Nanobody variants against an Actinomycetes DUF3263 domain-containing protein

The starting design is a 121-residue nanobody modelled against a DUF3263 domain-containing protein from Actinomycetes, where it sits over the acidic end of a helix and the loop that follows.

Target sequence: MALSQLDLAVLAVERRTFRRRGEKEQAVRDELDLSATRYYQRLNALLDDPEALAADPVLVGRLRRLRDERTAGRDLDVGPAPRGQRDDRQDPPG

Starting design: EVQLVESGGGLVQAGGSLRLSCAASGRTSSIAAMGWFRQAPGKERTFVARIILGNGLTYYADSVKGRFTISRDNAKNTVYLQMNSLKPEDTAIYYCAARPRGSENYEYGYWGQGTQVTVSS

Numbering is sequential along each chain and follows no antibody scheme. In the binder's CDR1, Ala32 rests against target Asp30. In CDR2, Arg50 forms a salt bridge with target Asp33, Ile52 and Leu57 supply nonpolar packing, and Asn55 and Tyr59 hydrogen-bond to the target's backbone. In CDR3, Arg99 pairs with target Asp30 and Asp33, while Gly102 and Ser103 make backbone hydrogen bonds to target Asp30 and Arg29, respectively.

All structures and outcomes here come from prediction, not measurement. Each variant is made from the best design so far and compared with it.

The first swap is R101L in CDR3, where the arginine only grazes target Asp30. The variant is predicted to bind more weakly and is dropped. The model cannot place it with confidence, but losing a positive charge beside an acidic patch may be the cost.

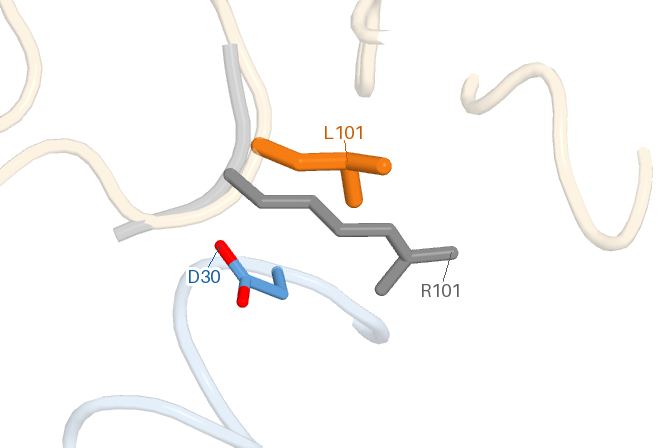
R101L beside target Asp30, with the old side chain in gray, the new one in orange and target residues in blue. Throughout, dashed lines are the polar contacts of just the one model drawn; some don't hold up in repeat predictions, and the text doesn't count them.

R50N and E107F come together. Binder Arg50 lies against target Asp33 in a salt bridge, and Glu107 in CDR3 brushes target Pro93. By the model, this variant is less likely to bind, and neither swap is kept. No reliable pose emerges. A short, neutral asparagine cannot preserve the salt bridge, which is a plausible cause, though the phenylalanine may contribute.

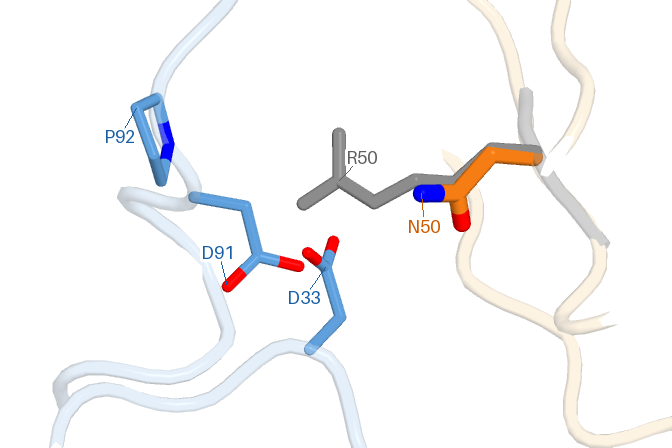
R50N with target Asp33, Asp91 and Pro92, the variant laid onto the earlier design's pose.

Y59Q replaces the CDR2 tyrosine that hydrogen-bonds to the backbone of target Leu32 and leans on target Asp33. Predicted binding is weaker, so the tyrosine stays. The variant's placement is uncertain. Glutamine can form hydrogen bonds too, but it probably lacks the reach and flat packing surface of the ring.

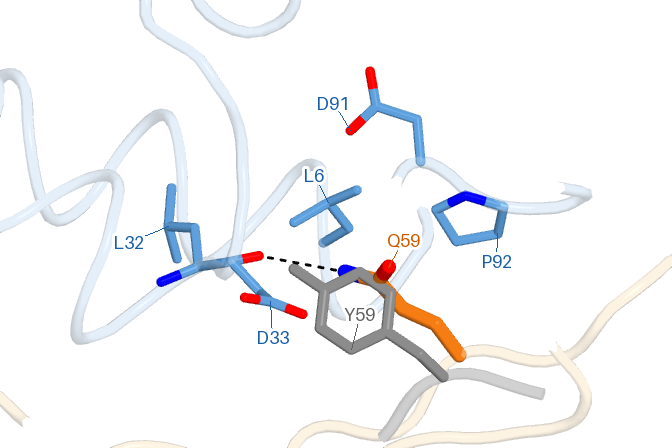
Y59Q among target Leu6, Leu32, Asp33 and Pro92.

R101Q returns to the binder arginine at the edge of target Asp30, this time with a polar replacement. The variant is predicted to bind more weakly and is set aside. It has no dependable pose. Since leucine and glutamine both fall short, the missing charge seems a better explanation than polarity.

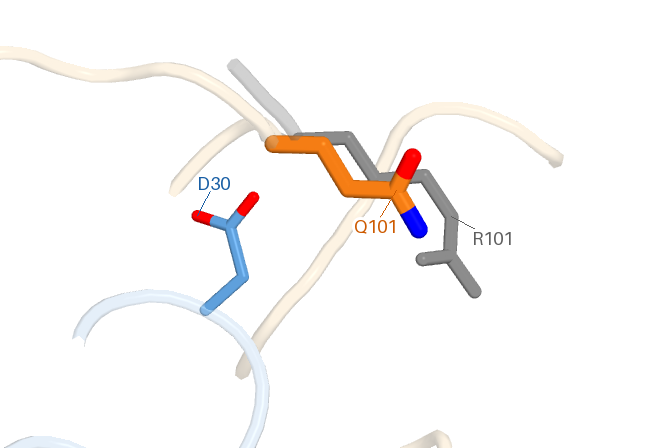
R101Q next to target Asp30.

Y106L exchanges a CDR3 tyrosine that makes only glancing contact with target Arg29. This variant is predicted to bind more tightly and becomes the best design so far. Leu106 nestles against target Arg29, Asp33, Leu34 and Ser35. The smaller side chain seems to fit where the helix runs into the loop, a spot the tyrosine ring hardly engages.

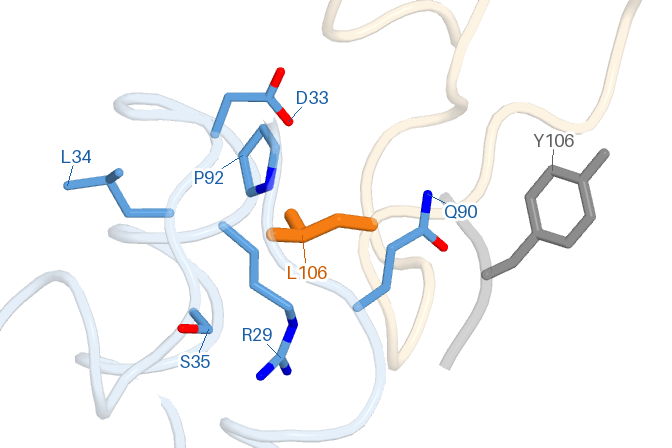
Y106L with target Arg29, Asp33, Leu34 and Ser35, the old binder laid onto the new pose.

L57V shortens the CDR2 leucine that sits against target Gln5, Leu6 and Leu32. The model rates the variant far less likely to bind, and Leu57 remains. No convincing pose is found. Valine is also nonpolar, but may be too short to reach both target leucines.

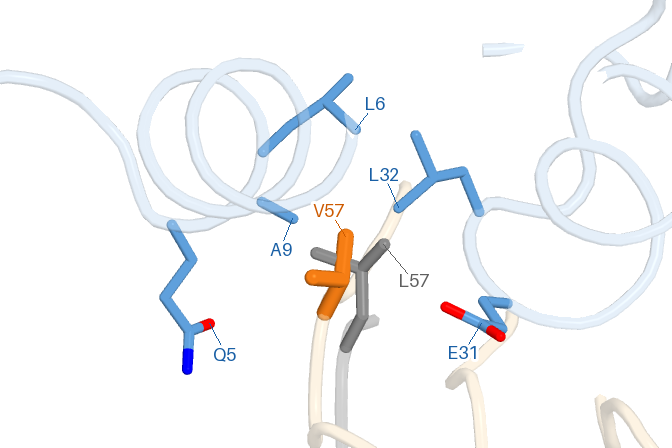
L57V facing target Gln5, Leu6 and Leu32.

I52R and Y59M alter CDR2 together. Ile52 touches target Glu31 and Asp33, while Tyr59 bonds to the backbone of target Leu32 and also meets Asp33. Much weaker binding is predicted, and the pair is discarded. With no trustworthy pose, the cause is open: arginine may be too bulky despite the nearby acids, and methionine gives up the tyrosine's hydroxyl and ring.

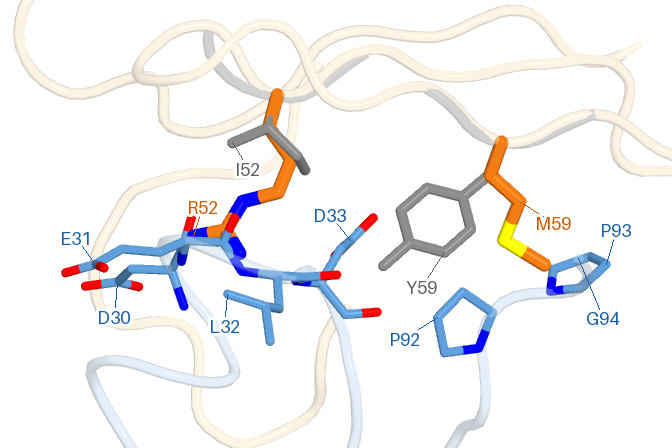
I52R and Y59M near target Glu31, Leu32 and Asp33, the variant laid onto the earlier design's pose.

R99I and P100S change neighbors in CDR3. Arg99 forms salt bridges with target Asp30 and Asp33 and a hydrogen bond to the backbone of target Arg29, whereas Pro100 scarcely meets Asp30. The variant is far less likely to bind, by the model, and is not kept. Its position on the target is unresolved. Isoleucine can make none of arginine's polar contacts, which probably matters most, although serine could also loosen the loop.

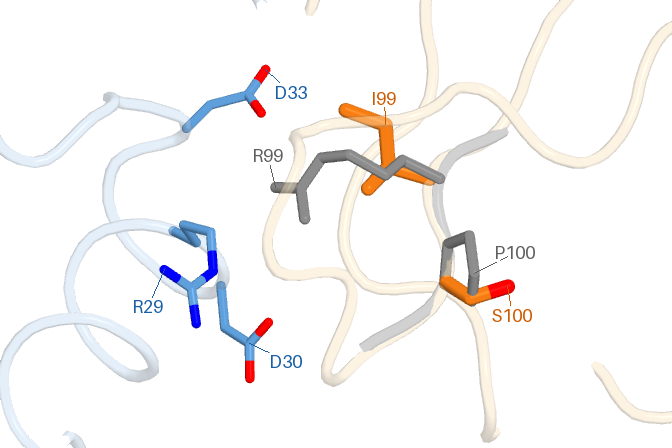
R99I and P100S with target Arg29, Asp30 and Asp33, the variant laid onto the earlier design's pose.

Next come I52V and R101K. Binder Ile52 rests on target Glu31 and Asp33, and Arg101 just reaches target Asp30. Predicted binding tightens, and both swaps join Leu106 in the best design so far. Val52 keeps only the Glu31 contact, Lys101 still skims Asp30, and binder Arg50 gains a hydrogen bond to the backbone of target Asp33. The smaller valine may let CDR2 settle closer while lysine preserves the charge, but neither swap is tested alone.

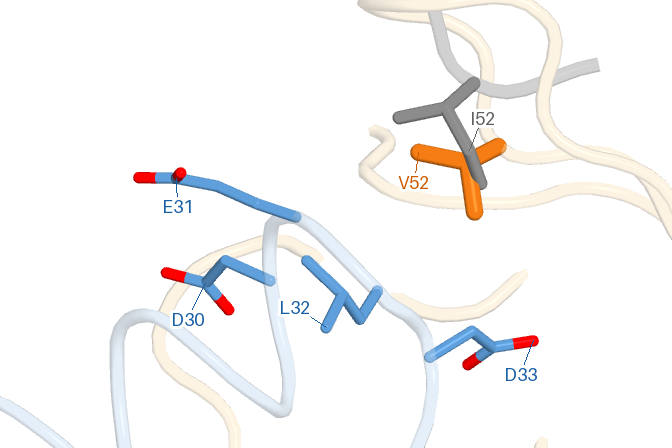
I52V beside target Asp30, Glu31, Leu32 and Asp33.

P100L and E104K replace CDR3 residues that lightly touch target Asp30 and Arg29, respectively. The model finds this variant more likely to bind, so both are carried forward. The new side chains remain just as peripheral, while binder Val52 picks up contact with target Leu32. The contacts at the swapped positions do not explain the gain. A more positive binder may suit this acidic site, or removing proline may let the loop relax.

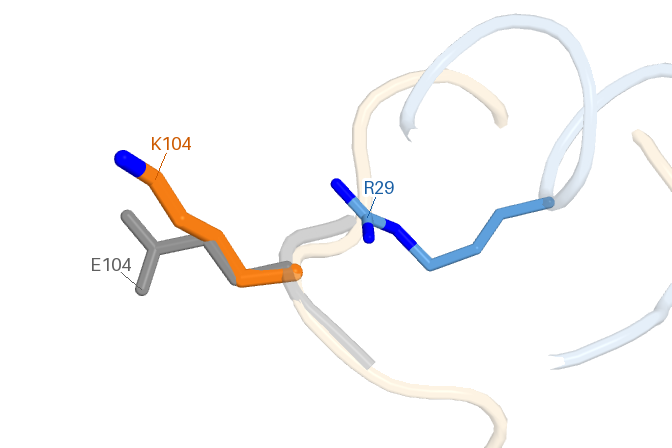
E104K near target Arg29.

N105T changes another CDR3 residue on the fringe of target Arg29. Predicted binding is essentially unchanged, and the best design so far keeps Asn105. Threonine makes the same faint contact, suggesting that neither side chain does much at the interface.

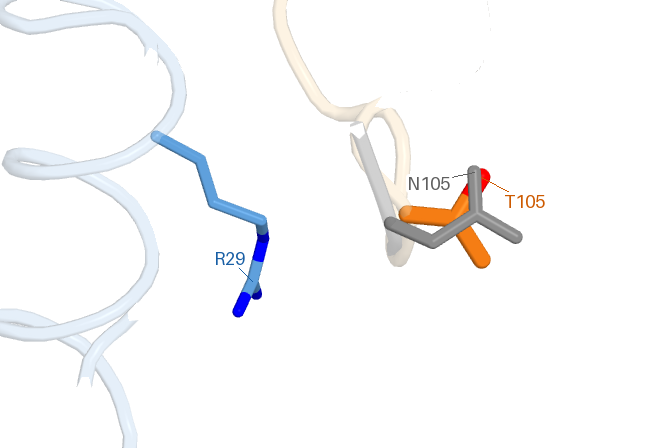
N105T near target Arg29.

Y59V removes the binder tyrosine, which by now lies against target Leu32 and Leu34 and still bonds to the Leu32 backbone. The variant is predicted to bind more weakly and is dropped. Val59 makes no consistent contact with the target. Binder Arg50 also loses its bond to the backbone of target Asp33, and Val52 parts from target Leu32, so the tyrosine probably helps seat its CDR2 neighbors.

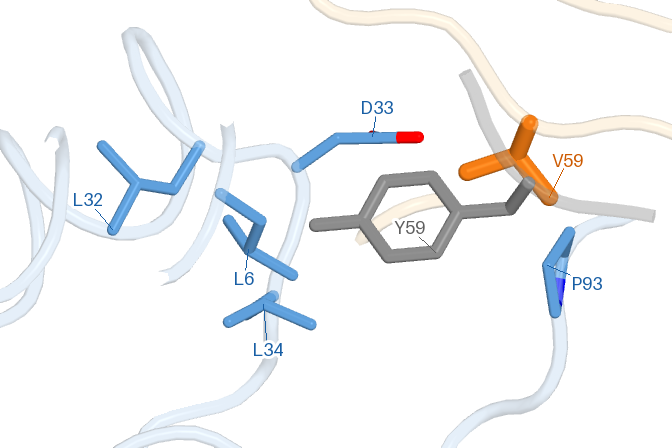
Y59V with target Leu32, Asp33 and Leu34.

R50H is combined with V52Y. Binder Arg50 holds target Asp33 by both side chain and backbone and touches target Pro92, while Val52 sits on target Glu31 and Leu32. Binding becomes far less likely, by the model, and neither swap is adopted. The variant cannot be placed reliably. Histidine is shorter than arginine and mostly neutral, and tyrosine may crowd the space valine fills, so either could be responsible.

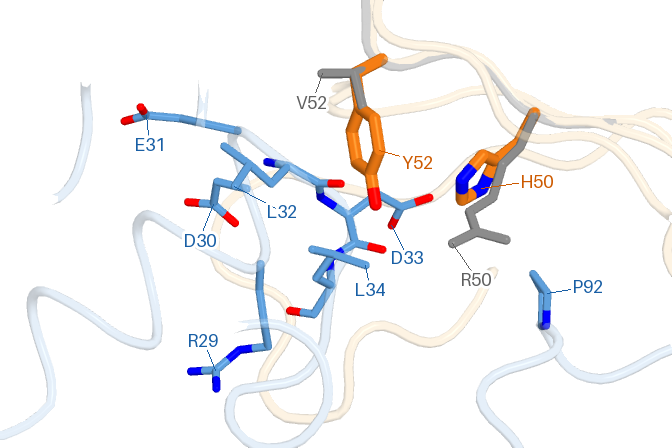
R50H and V52Y near target Glu31, Leu32, Asp33 and Pro92, the variant laid onto the earlier design's pose.

L57K and L106I replace two binder leucines. Leu57 covers target Gln5, Leu6 and Leu32, and Leu106 meets target Arg29, Asp33, Leu34 and Ser35. This variant is predicted to bind much more weakly, so both leucines stay. There is no firm pose to inspect. Lysine would bring a charge onto a largely nonpolar patch, and isoleucine's branch near the backbone may fit poorly, but the effects cannot be separated.

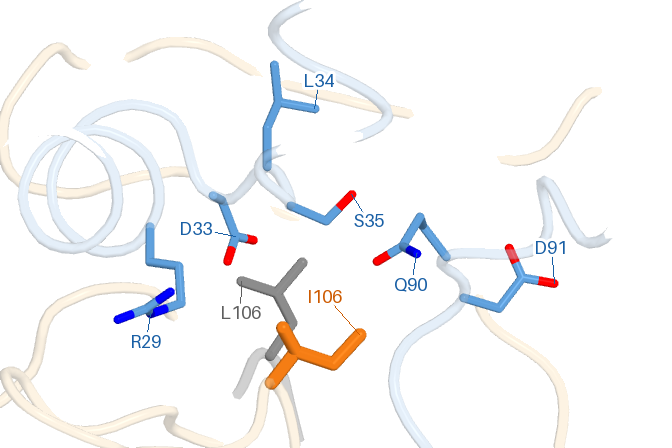
L106I with target Arg29, Asp33, Leu34 and Ser35, the variant laid onto the earlier design's pose.

L57M and L106W vary the same leucines, one on the patch around target Leu6 and the other at the target's helix-to-loop junction. The prediction is for much weaker binding, and the pair is rejected. The model again settles on no clear pose. Tryptophan may be too large where leucine already outperforms tyrosine, though the flexible methionine could share the blame.

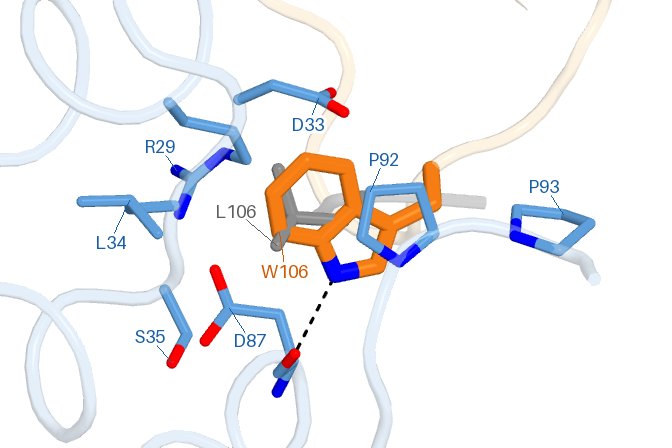
L106W among target Arg29, Asp33, Leu34 and Ser35.

S103L enlarges the CDR3 serine whose backbone hydrogen-bonds to target Gln26 and Arg29. By the model, the variant is less likely to bind, and Ser103 is retained. Leu103 lies against target Glu25 and Gln26, and the pose shifts. Binder Lys101 gains packing with target Asp30, and Leu106 gains a backbone hydrogen bond to target Arg29 but leaves Asp33, Leu34 and Ser35. Binder Arg99 also comes close to the like-charged target Arg29. That repulsion and the lost packing probably outweigh the new contacts.

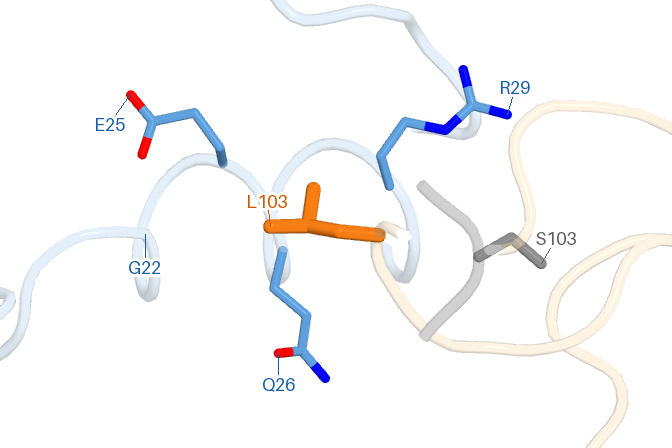
S103L with target Glu25, Gln26 and Arg29, the old binder laid onto the new pose.

The best design overall carries I52V, P100L, R101K, E104K and Y106L. It is predicted to bind much more tightly than the starting design, although confidence in its modelled interface is only moderate.

Final design: EVQLVESGGGLVQAGGSLRLSCAASGRTSSIAAMGWFRQAPGKERTFVARIVLGNGLTYYADSVKGRFTISRDNAKNTVYLQMNSLKPEDTAIYYCAARLKGSKNLEYGYWGQGTQVTVSS

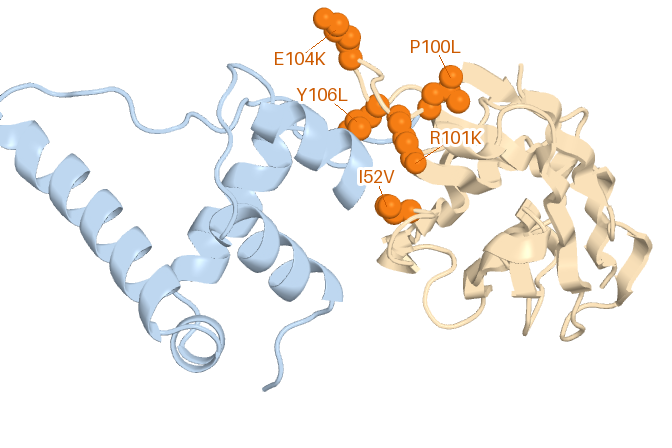
The whole final complex, with the target in pale blue, the binder in pale orange and the side chains that differ from the start as orange spheres.

The predictions favor a binder that grips target Arg29 through Ser35 with positive charge, hydrogen bonds and closely sized nonpolar side chains. Target Asp33 is the center, forming salt bridges with binder Arg50 and Arg99 and a hydrogen bond with binder Tyr108. Around it, the model prefers binder leucines at 57, against target Leu6 and Leu32, and at 106, where the helix ends. It also prefers tyrosine at 59 to reach the target's backbone, and serine over leucine at 103. A compact valine at 52 and a positive residue at 101 suit the site, while the binder's peripheral positions 100, 104 and 105 accept some change.

The predictions argue against shortening binder Leu57, replacing Tyr59, neutralizing position 101 or enlarging Ser103. Removing either salt-bridging arginine, adding bulk at 52, placing a charge at 57 and putting tryptophan at 106 also look best avoided, though that evidence comes only from paired swaps.